The target was an archaeal DUF35 domain-containing protein, possibly a single domain of a longer chain. Its binding site lay mostly on strands and loops, where exposed hydrophobic side chains sat among basic and acidic ones.

Target sequence: MGEVSRFWRESVHRYRLMGNQCGNCKRIFFPPRDVCPICHRESIGKMKEFTLSGNGTIESFSVVHDVPPAFTRQRPYIIAIIRLDDGPSVTGQIVDSDPGEVEMGKRVTSVFRRVAQEGESGIIEYGYKFVLA

The binder was an antibody Fv, which began as: VH: QVQLQQSGAELMKPGASVKISCKATGYTSSPSFIEWVKQRPGHGLEWIGEIYPPGGNTNYNEKFKGKATFTADTSSNTAYMQLSSLTSEDSAVYYCARLIVSDDNLVFYWGQGTSVTVSS VL: DIKMTQSPSSMYASLGERVTITCKASQDIYGYISWFQQKPGKSPKTLIYRATNLADGVPSRFSGSGSGQDYSLTISSLEYEDMGIYYCLQSDGFISTFGSGTKLEIK

Predicted starting complex, target first:
Amino acid sequence: MGEVSRFWRESVHRYRLMGNQCGNCKRIFFPPRDVCPICHRESIGKMKEFTLSGNGTIESFSVVHDVPPAFTRQRPYIIAIIRLDDGPSVTGQIVDSDPGEVEMGKRVTSVFRRVAQEGESGIIEYGYKFVLA
Amino acid sequence: QVQLQQSGAELMKPGASVKISCKATGYTSSPSFIEWVKQRPGHGLEWIGEIYPPGGNTNYNEKFKGKATFTADTSSNTAYMQLSSLTSEDSAVYYCARLIVSDDNLVFYWGQGTSVTVSS
Amino acid sequence: DIKMTQSPSSMYASLGERVTITCKASQDIYGYISWFQQKPGKSPKTLIYRATNLADGVPSRFSGSGSGQDYSLTISSLEYEDMGIYYCLQSDGFISTFGSGTKLEIK
Repeated sequence: MGEVSRFWRESVHRYRLMGNQCGNCKRIFFPPRDVCPICHRESIGKMKEFTLSGNGTIESFSVVHDVPPAFTRQRPYIIAIIRLDDGPSVTGQIVDSDPGEVEMGKRVTSVFRRVAQEGESGIIEYGYKFVLA
Repeated sequence: QVQLQQSGAELMKPGASVKISCKATGYTSSPSFIEWVKQRPGHGLEWIGEIYPPGGNTNYNEKFKGKATFTADTSSNTAYMQLSSLTSEDSAVYYCARLIVSDDNLVFYWGQGTSVTVSS
Repeated sequence: DIKMTQSPSSMYASLGERVTITCKASQDIYGYISWFQQKPGKSPKTLIYRATNLADGVPSRFSGSGSGQDYSLTISSLEYEDMGIYYCLQSDGFISTFGSGTKLEIK
């Protein structure tokens, strides 16, 4: 009971594009960092939660035709590296598009989608995915 | 290069609200912030706060919370500052500045300023 | 908020003279300071960023120095076009603070 509650609270960053910003160099990071990798010690205590816009550009992608059973409804499965306008690159699934519509350099925006449900009594997990903009 | 064009001068009555625009031109792939600065006649520069236009994230000088509100329209590359409940103390030139974030660059690029005059 | 004490508030100097303007922060700001020049009726212009870096297009007679709480802007040899008001801005953290400004006039 307590571990499930803690898991839900600690998973907020995974369900939203929530990173942090260094107050010194202004750079935005995802996942959030305890210390700015550029400012190092000078950034201690100066990292602030920062919700990313979710808009970005496809840097690269792969189309997976032979998907695991858990993803059968999502065939073909498109996984991409997306450069967010905020600076970070993230890996995410592109949904609601045919593979022929996906190319490097195309614009995407994040959407919040149901990611998993653990059995009939399990916890519903939500996460970010991307759609062509 | 990067340029900022601010809206024109405003003559306002006490108690009214005014909205100043700051349109950015010039392409950059780097994240950037819009900074807002106040300068009363014969006074120095005073930092009001900043906005990150893509996400709408803001930081305000505590002195200006409740006075200034930042918004942005990314489709037009325009940031806005609204000043509410105007008094004579709000008569000033207001600047926007674009802070471009790159590897080692934290350089401000300034707009031309917008004069706001609140009549007595 | 971090207080920035800028001095002098105004000064007169002769052409060719070495000019130094100082800003003292109320706490360590780790070099997160910028310097600006504002000529009468004009917008501010960036001179120095991150304490010591000269902005593009700024003459090499301008330099920045300092560490900790104490920072300076130096003009090695004053030229007529350097007349104006100078401001420092600290940006250590999420809230920035200007110094009060220094008016530089030519004798």

Numbering runs sequentially along each chain. Binder residues carry a VH or VL prefix, and unprefixed residues belong to the target. All structures, and the effect of each mutation on binding, were computed rather than measured.

## Variant 1: CDR-H1

VH Pro31→Leu strengthened predicted binding. The proline had only grazed target Asp85, Asp86 and Gly87, and the leucine lay just as lightly against Lys26, Arg27, Ile28 and Asp86. A hydrogen bond appeared elsewhere, from the VL Gly93 backbone to Asn24, but the local contacts did not clearly explain the gain. The mutation was kept.

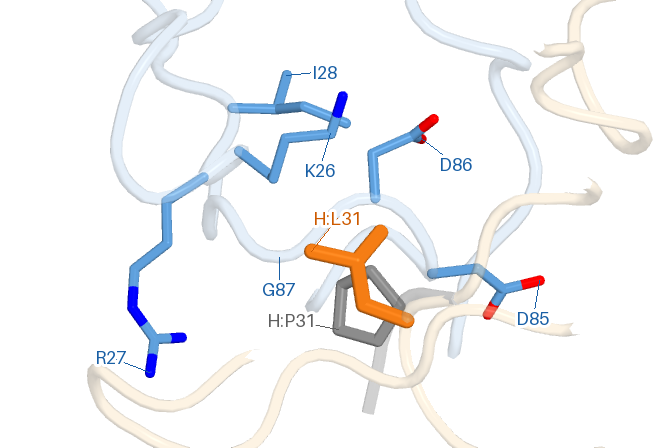
VH Pro31→Leu near target Ile28 and Asp86, with the old side chain gray, the new one orange and target residues blue. Throughout, dashed lines are the polar contacts of just the one model drawn; the text goes by what most predictions agree on, which may be fewer bonds.

## Variant 2: CDR-H2, L1 and L3

The combination VH Tyr52→Asn / VL Tyr32→Asp / VL Ser91→Gly improved the modelled interaction, and all three mutations were carried forward. VL Asp32 exchanged the tyrosine's packing against Asn24 for a salt bridge to Lys26. VL Gly91 hydrogen-bonded to the same lysine through its backbone, where the serine had made little contact. VH Asn52 still met Phe50 but gave up Ile28 and Asp86.

The binder also shifted. VH Leu31 settled against Ile28 and Phe50, VH Phe33 moved from Lys26 to Phe50, and VH Glu50 and VH Leu99 released Lys26. Handing the lysine to VL may have freed VH to cover the hydrophobic patch, although no one mutation could be credited.

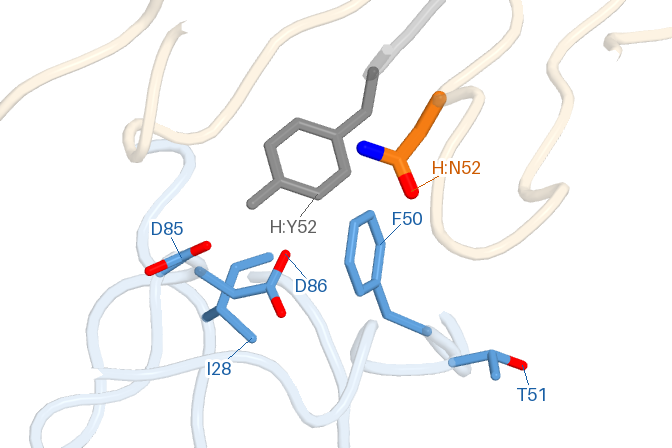
VH Tyr52→Asn with target Ile28, Phe50 and Asp86.

## Variant 3: CDR-L1

With VL Tyr30→Ser, expected binding was on par with the best design so far. The ring had rested against Glu42, whereas the serine only brushed Asn24, so that packing apparently contributed little. The tyrosine stayed.

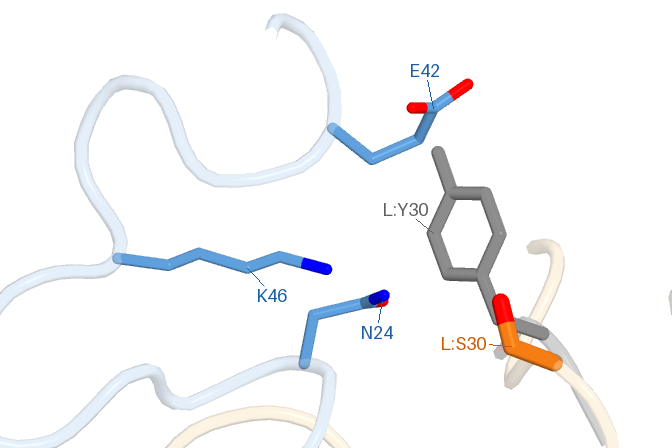
VL Tyr30→Ser with target Asn24, Glu42 and Lys46.

## Variant 4: CDR-H2 and L1

For VH Asn52→Phe / VL Tyr30→Lys, predicted affinity went sharply down. The phenylalanine reached Ile28 and Asp86 as well as Phe50, but VH Leu31 lost Phe50 and the VH Thr58 backbone lost its hydrogen bond to Lys48. VL Lys30 still touched Glu42 while bringing a positive charge near Lys46. Crowding, repulsion or both could have been responsible, and neither mutation was kept.

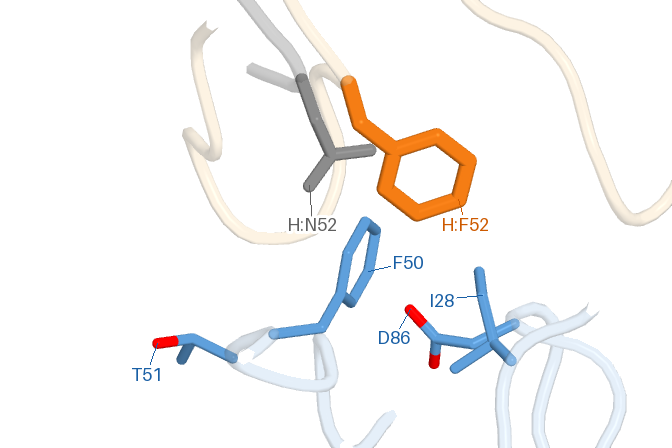
VH Asn52→Phe with target Ile28, Phe50 and Asp86.

## Variant 5: CDR-H1 and H2

With VH Leu31→Trp / VH Phe33→Met / VH Gly55→Lys present, the binder's modelled hold loosened greatly. The tryptophan spread over Lys26, Arg27, Ile28, Asp86 and Gly87, the methionine turned to Lys26, and the lysine lay along Thr51 to Ser53, which the glycine had scarcely reached. Neither VH position 31 nor 33 now covered Phe50, a loss that the new contacts may have failed to repay. The variant was discarded.

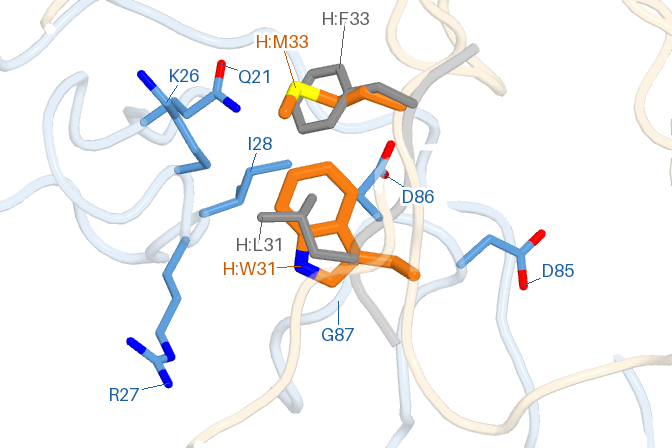
VH Leu31→Trp / VH Phe33→Met near target Lys26, Ile28 and Asp86, with the old binder laid onto the new pose.

## Variant 6: CDR-L2

VL Arg50→His left predicted binding essentially unchanged. The arginine had skimmed Asn24, Cys25 and Lys26, and the histidine found no steady partner, as might be expected at a peripheral position. The arginine was retained.

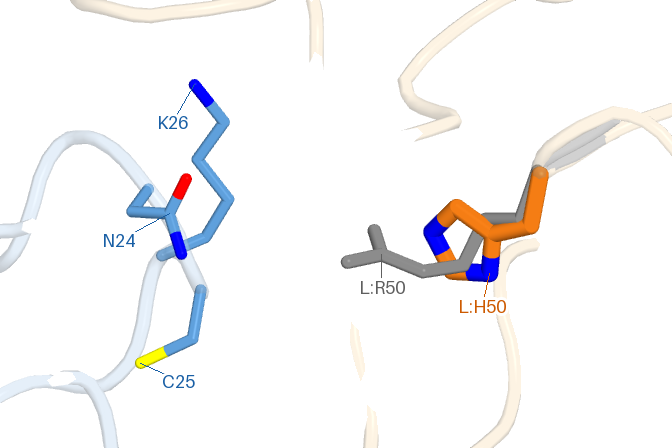
VL Arg50→His with target Asn24, Cys25 and Lys26.

## Variant 7: CDR-H2 and L3

The effect of VH Gly55→Val / VL Gly93→Asp was a much weaker modelled interaction, with no reliable pose, so both glycines stayed. VH Gly55 had hardly touched Thr51, but the VL Gly93 backbone had hydrogen-bonded to Gly23 and Lys26. Glycine permits close approaches and unusual backbone angles, which a side chain at either site might have prevented.

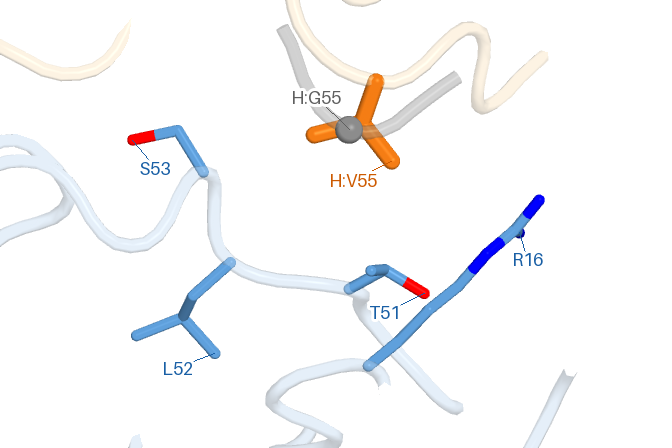
VH Gly55→Val with target Thr51, Leu52 and Ser53.

## Variant 8: CDR-H1 and L3

For VH Tyr27→Lys / VH Ser29→Tyr / VL Phe94→Ser, expected binding was far below that of the best design so far. The binder could not be placed with confidence, leaving only the old contacts as clues. VH Tyr27 had hydrogen-bonded to Asp85 and Arg107, both of which VH Ser29 had grazed, and VL Phe94 had lain across Gln21, Gly23, Lys46 and Lys48. Losing either aromatic residue could have been costly. The set was dropped.

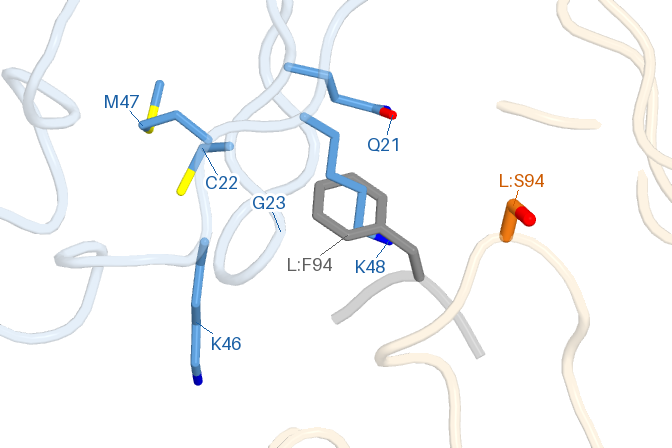
VL Phe94→Ser with target Gln21, Gly23, Lys46 and Lys48.

## Variant 9: CDR-H2, H3 and L3

VH Pro54→Val / VH Val101→Ile / VL Asp92→Tyr sent predicted affinity steeply down and gave no dependable pose. The two original VH residues had made only glancing contacts, with Ser53 and Lys26 respectively, while VL Asp92 had formed a salt bridge with Lys46. Removing that charge was a plausible cause, though it was not tested alone. None of the three was kept.

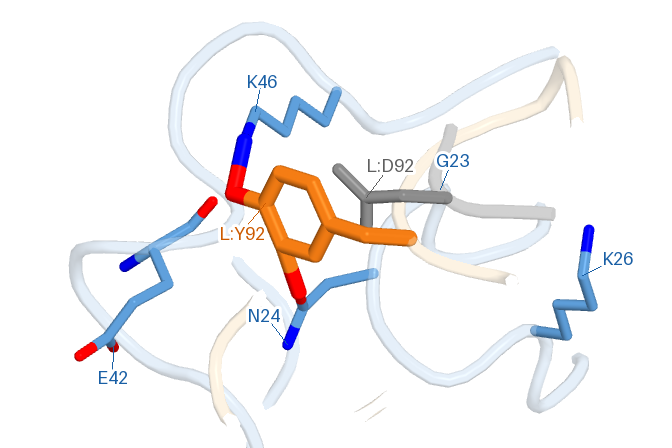
VL Asp92→Tyr with target Asn24, Lys26 and Lys46.

## Variant 10: CDR-H2

Once VH Asn57→Leu was present, the computed hold slackened severely and no convincing pose remained. The asparagine had packed against Phe50 and Thr51 and hydrogen-bonded to the Thr51 backbone. Leucine is similar in size but has no side-chain group able to make that bond, which suggested that the amide mattered even beside a hydrophobic patch. The asparagine stayed.

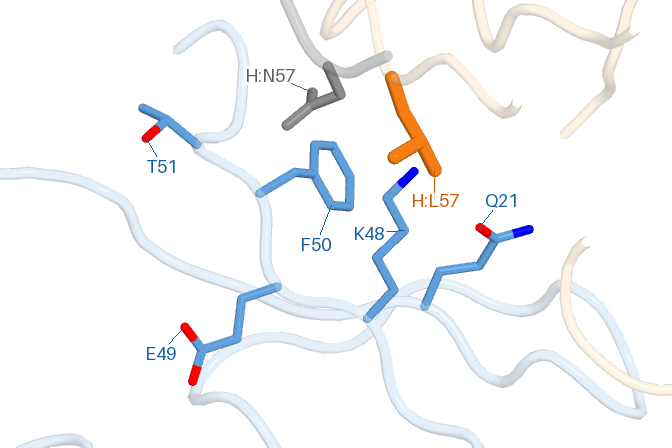
VH Asn57→Leu with target Phe50 and Thr51.

## Variant 11: CDR-H1 and H2

VH Ser29→His / VH Pro54→Gly strengthened predicted binding, and both mutations were carried forward. The histidine packed against Arg107, which the serine had only approached, while the glycine remained as marginal to Ser53 as the proline had been. The gain could have come from the ring's broader surface, a more pliable CDR-H2, or both.

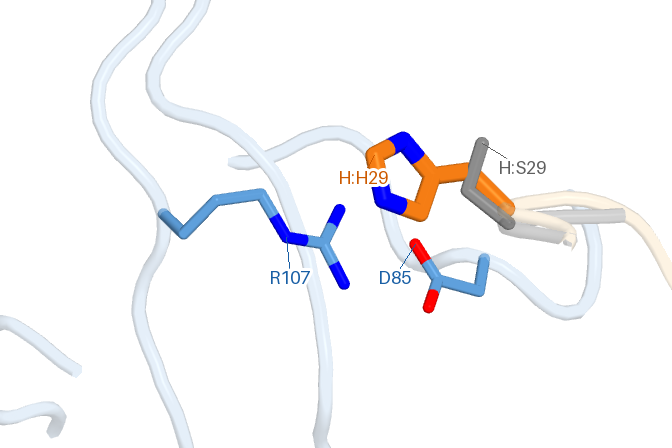
VH Ser29→His with target Asp85 and Arg107.

## Variant 12: CDR-H2 and L3

The pair VH Asn52→Asp / VL Asp92→His greatly weakened the modelled interaction and was set aside. VH Asp52 still met Phe50 but placed a negative charge near Asp86. VL His92 touched Asn24 and replaced the salt bridge to Lys46 with a hydrogen bond. VH Leu31 also lost its backbone bond to Asp85, and VH Phe33 left Phe50. Both mutations seemed to worsen the match of charges.

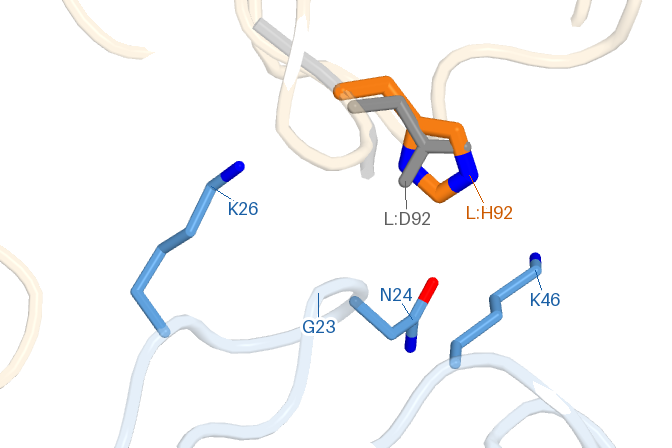
VL Asp92→His with target Asn24 and Lys46.

## Variant 13: CDR-H1

With VH His29→Gln / VH Ser30→Arg / VH Phe33→Gln, binding was expected to be far weaker than in the best design so far. VH Gln29 lost Arg107, VH Arg30 leaned on Asp85 more than the serine had, and VH Gln33 traded Phe50 for a hydrogen bond to Gln21. VL Arg50 gained a bond to the Asn24 backbone, but VH Leu31 lost Phe50 and VH Thr58 lost Lys48. Uncovering Phe50 again offered a likely explanation, and the variant was dropped.

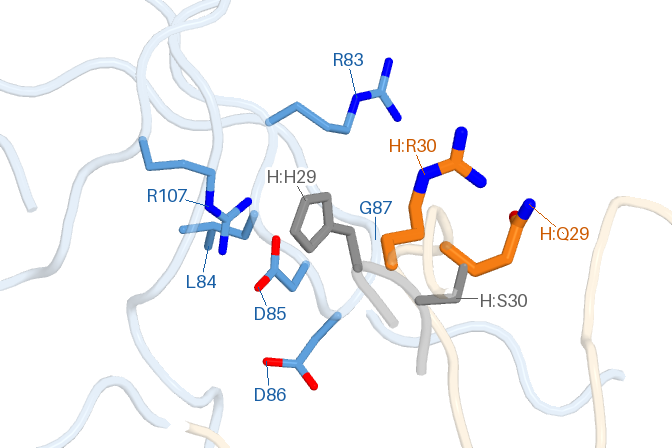
VH His29→Gln / VH Ser30→Arg with target Asp85 and Arg107.

## Variant 14: CDR-H1

For VH Leu31→Ile, predicted affinity went down. The leucine had contacted Ile28, Phe50 and Asp86 and made a backbone-to-backbone hydrogen bond with Asp85. Its isomer held only Asp86. Because the two are similarly hydrophobic, shape was the probable cause: isoleucine branches closer to the backbone and presents its bulk differently. The leucine stayed.

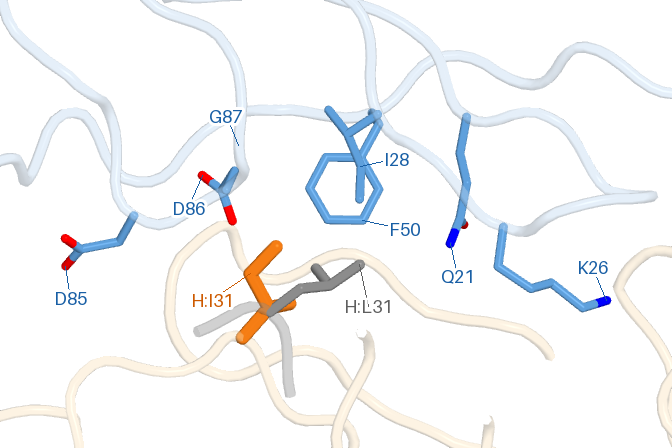
VH Leu31→Ile with target Ile28, Phe50, Asp85 and Asp86.

## Variant 15: CDR-H1, L2 and L3

With VH Phe33→Arg / VL Arg50→Val / VL Phe94→Tyr in place, the predicted hold loosened drastically and the pose became uncertain. VL Arg50 had merely brushed Cys25 and had tolerated histidine, so suspicion fell on the other two mutations. One put a charge where a ring had met Phe50, and the other added a hydroxyl to the ring lying against Gly23 and its neighbours. None was retained.

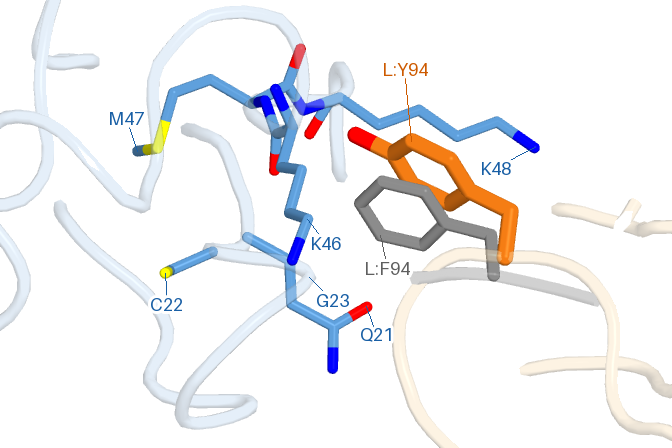
VL Phe94→Tyr, laid onto the earlier design's pose, with target Gln21, Gly23, Lys46 and Lys48.

## Variant 16: CDR-H2 and L3

VH Asn52→Leu / VL Phe94→Leu weakened predicted binding by a wide margin, leaving no trustworthy pose. One leucine replaced a small amide beside Phe50, and the other replaced the flat ring spanning Gln21, Gly23, Lys46 and Lys48. Hydrophobicity alone appeared insufficient, although the two effects could not be separated. Both mutations were discarded.

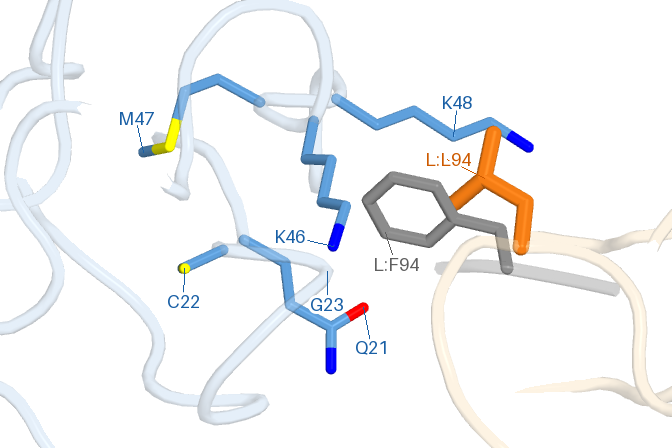
VL Phe94→Leu, laid onto the earlier design's pose, with target Gln21, Gly23, Lys46 and Lys48.

## Variant 17: CDR-H1, L2 and L3

The result of VH Phe33→Trp / VL Arg50→Lys / VL Gly93→Arg was a far weaker modelled interaction with no settled pose. The lysine was a mild change at a position scarcely touching Cys25. The tryptophan, however, enlarged a ring that had rested on Phe50, and the arginine added bulk and positive charge where the backbone had bonded to Gly23 and Lys26. Either might have disrupted the fit, and the set was not kept.

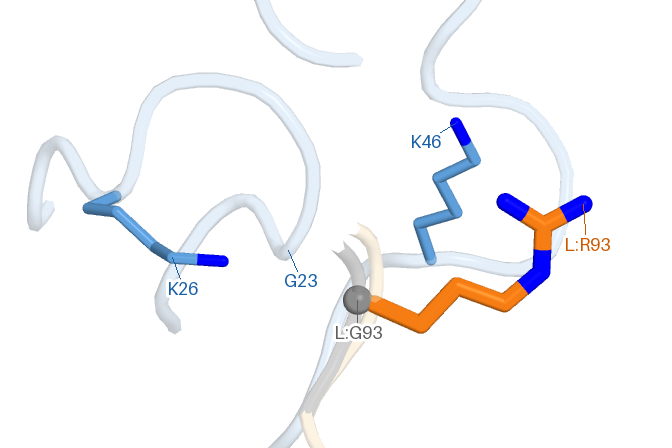
VL Gly93→Arg with target Gly23, Lys26 and Lys46.

## The resulting design

The best design overall was variant 11, which was predicted to bind far more strongly than the start. It carried VH Ser29→His / VH Pro31→Leu / VH Tyr52→Asn / VH Pro54→Gly / VL Tyr32→Asp / VL Ser91→Gly.

Final sequence: VH: QVQLQQSGAELMKPGASVKISCKATGYTHSLSFIEWVKQRPGHGLEWIGEINPGGGNTNYNEKFKGKATFTADTSSNTAYMQLSSLTSEDSAVYYCARLIVSDDNLVFYWGQGTSVTVSS VL: DIKMTQSPSSMYASLGERVTITCKASQDIYGDISWFQQKPGKSPKTLIYRATNLADGVPSRFSGSGSGQDYSLTISSLEYEDMGIYYCLQGDGFISTFGSGTKLEIK

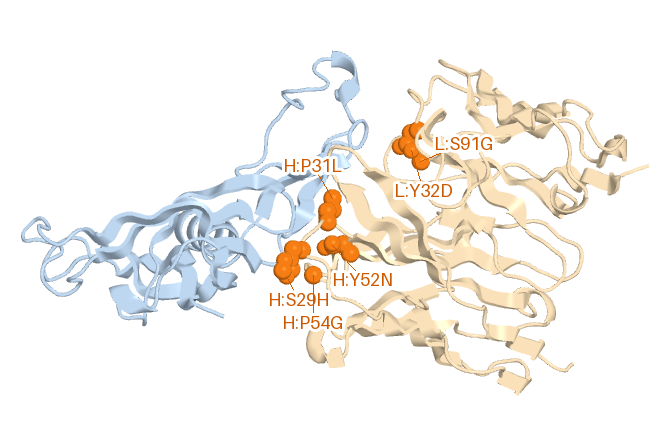
The final complex, with the target pale blue, the binder pale orange and side chains that differ from the start as orange spheres.

The predictions favored a binder that covered target Phe50 and Ile28 with closely fitted side chains. Leucine at VH 31 had the most direct support, outperforming proline and isoleucine in single mutations, and VH Phe33 and VH Asn52 completed the cover. Around this patch, the favored design had an amide at VH 57 for the Thr51 backbone, hydrogen bonds from VH Thr58 and VH Asn59 to Lys48, and VH Tyr27 and VH His29 at Arg107.

The target's basic residues were best met by aspartates: VL Asp32 at Lys26, VL Asp92 at Lys46 and the unvaried VH Asp103 at Arg27. Glycines at VL 91 and 93 supplied backbone hydrogen bonds beside the flat ring of VL Phe94, while VL 30 and 50 each tolerated a substitution.

The predictions disfavored removing the VH 57 amide. On the less certain evidence of combined mutations, they also argued against uncovering Phe50, placing like charges near Asp86 or Lys46, and replacing the aspartate, glycine and phenylalanine at VL 92 to 94.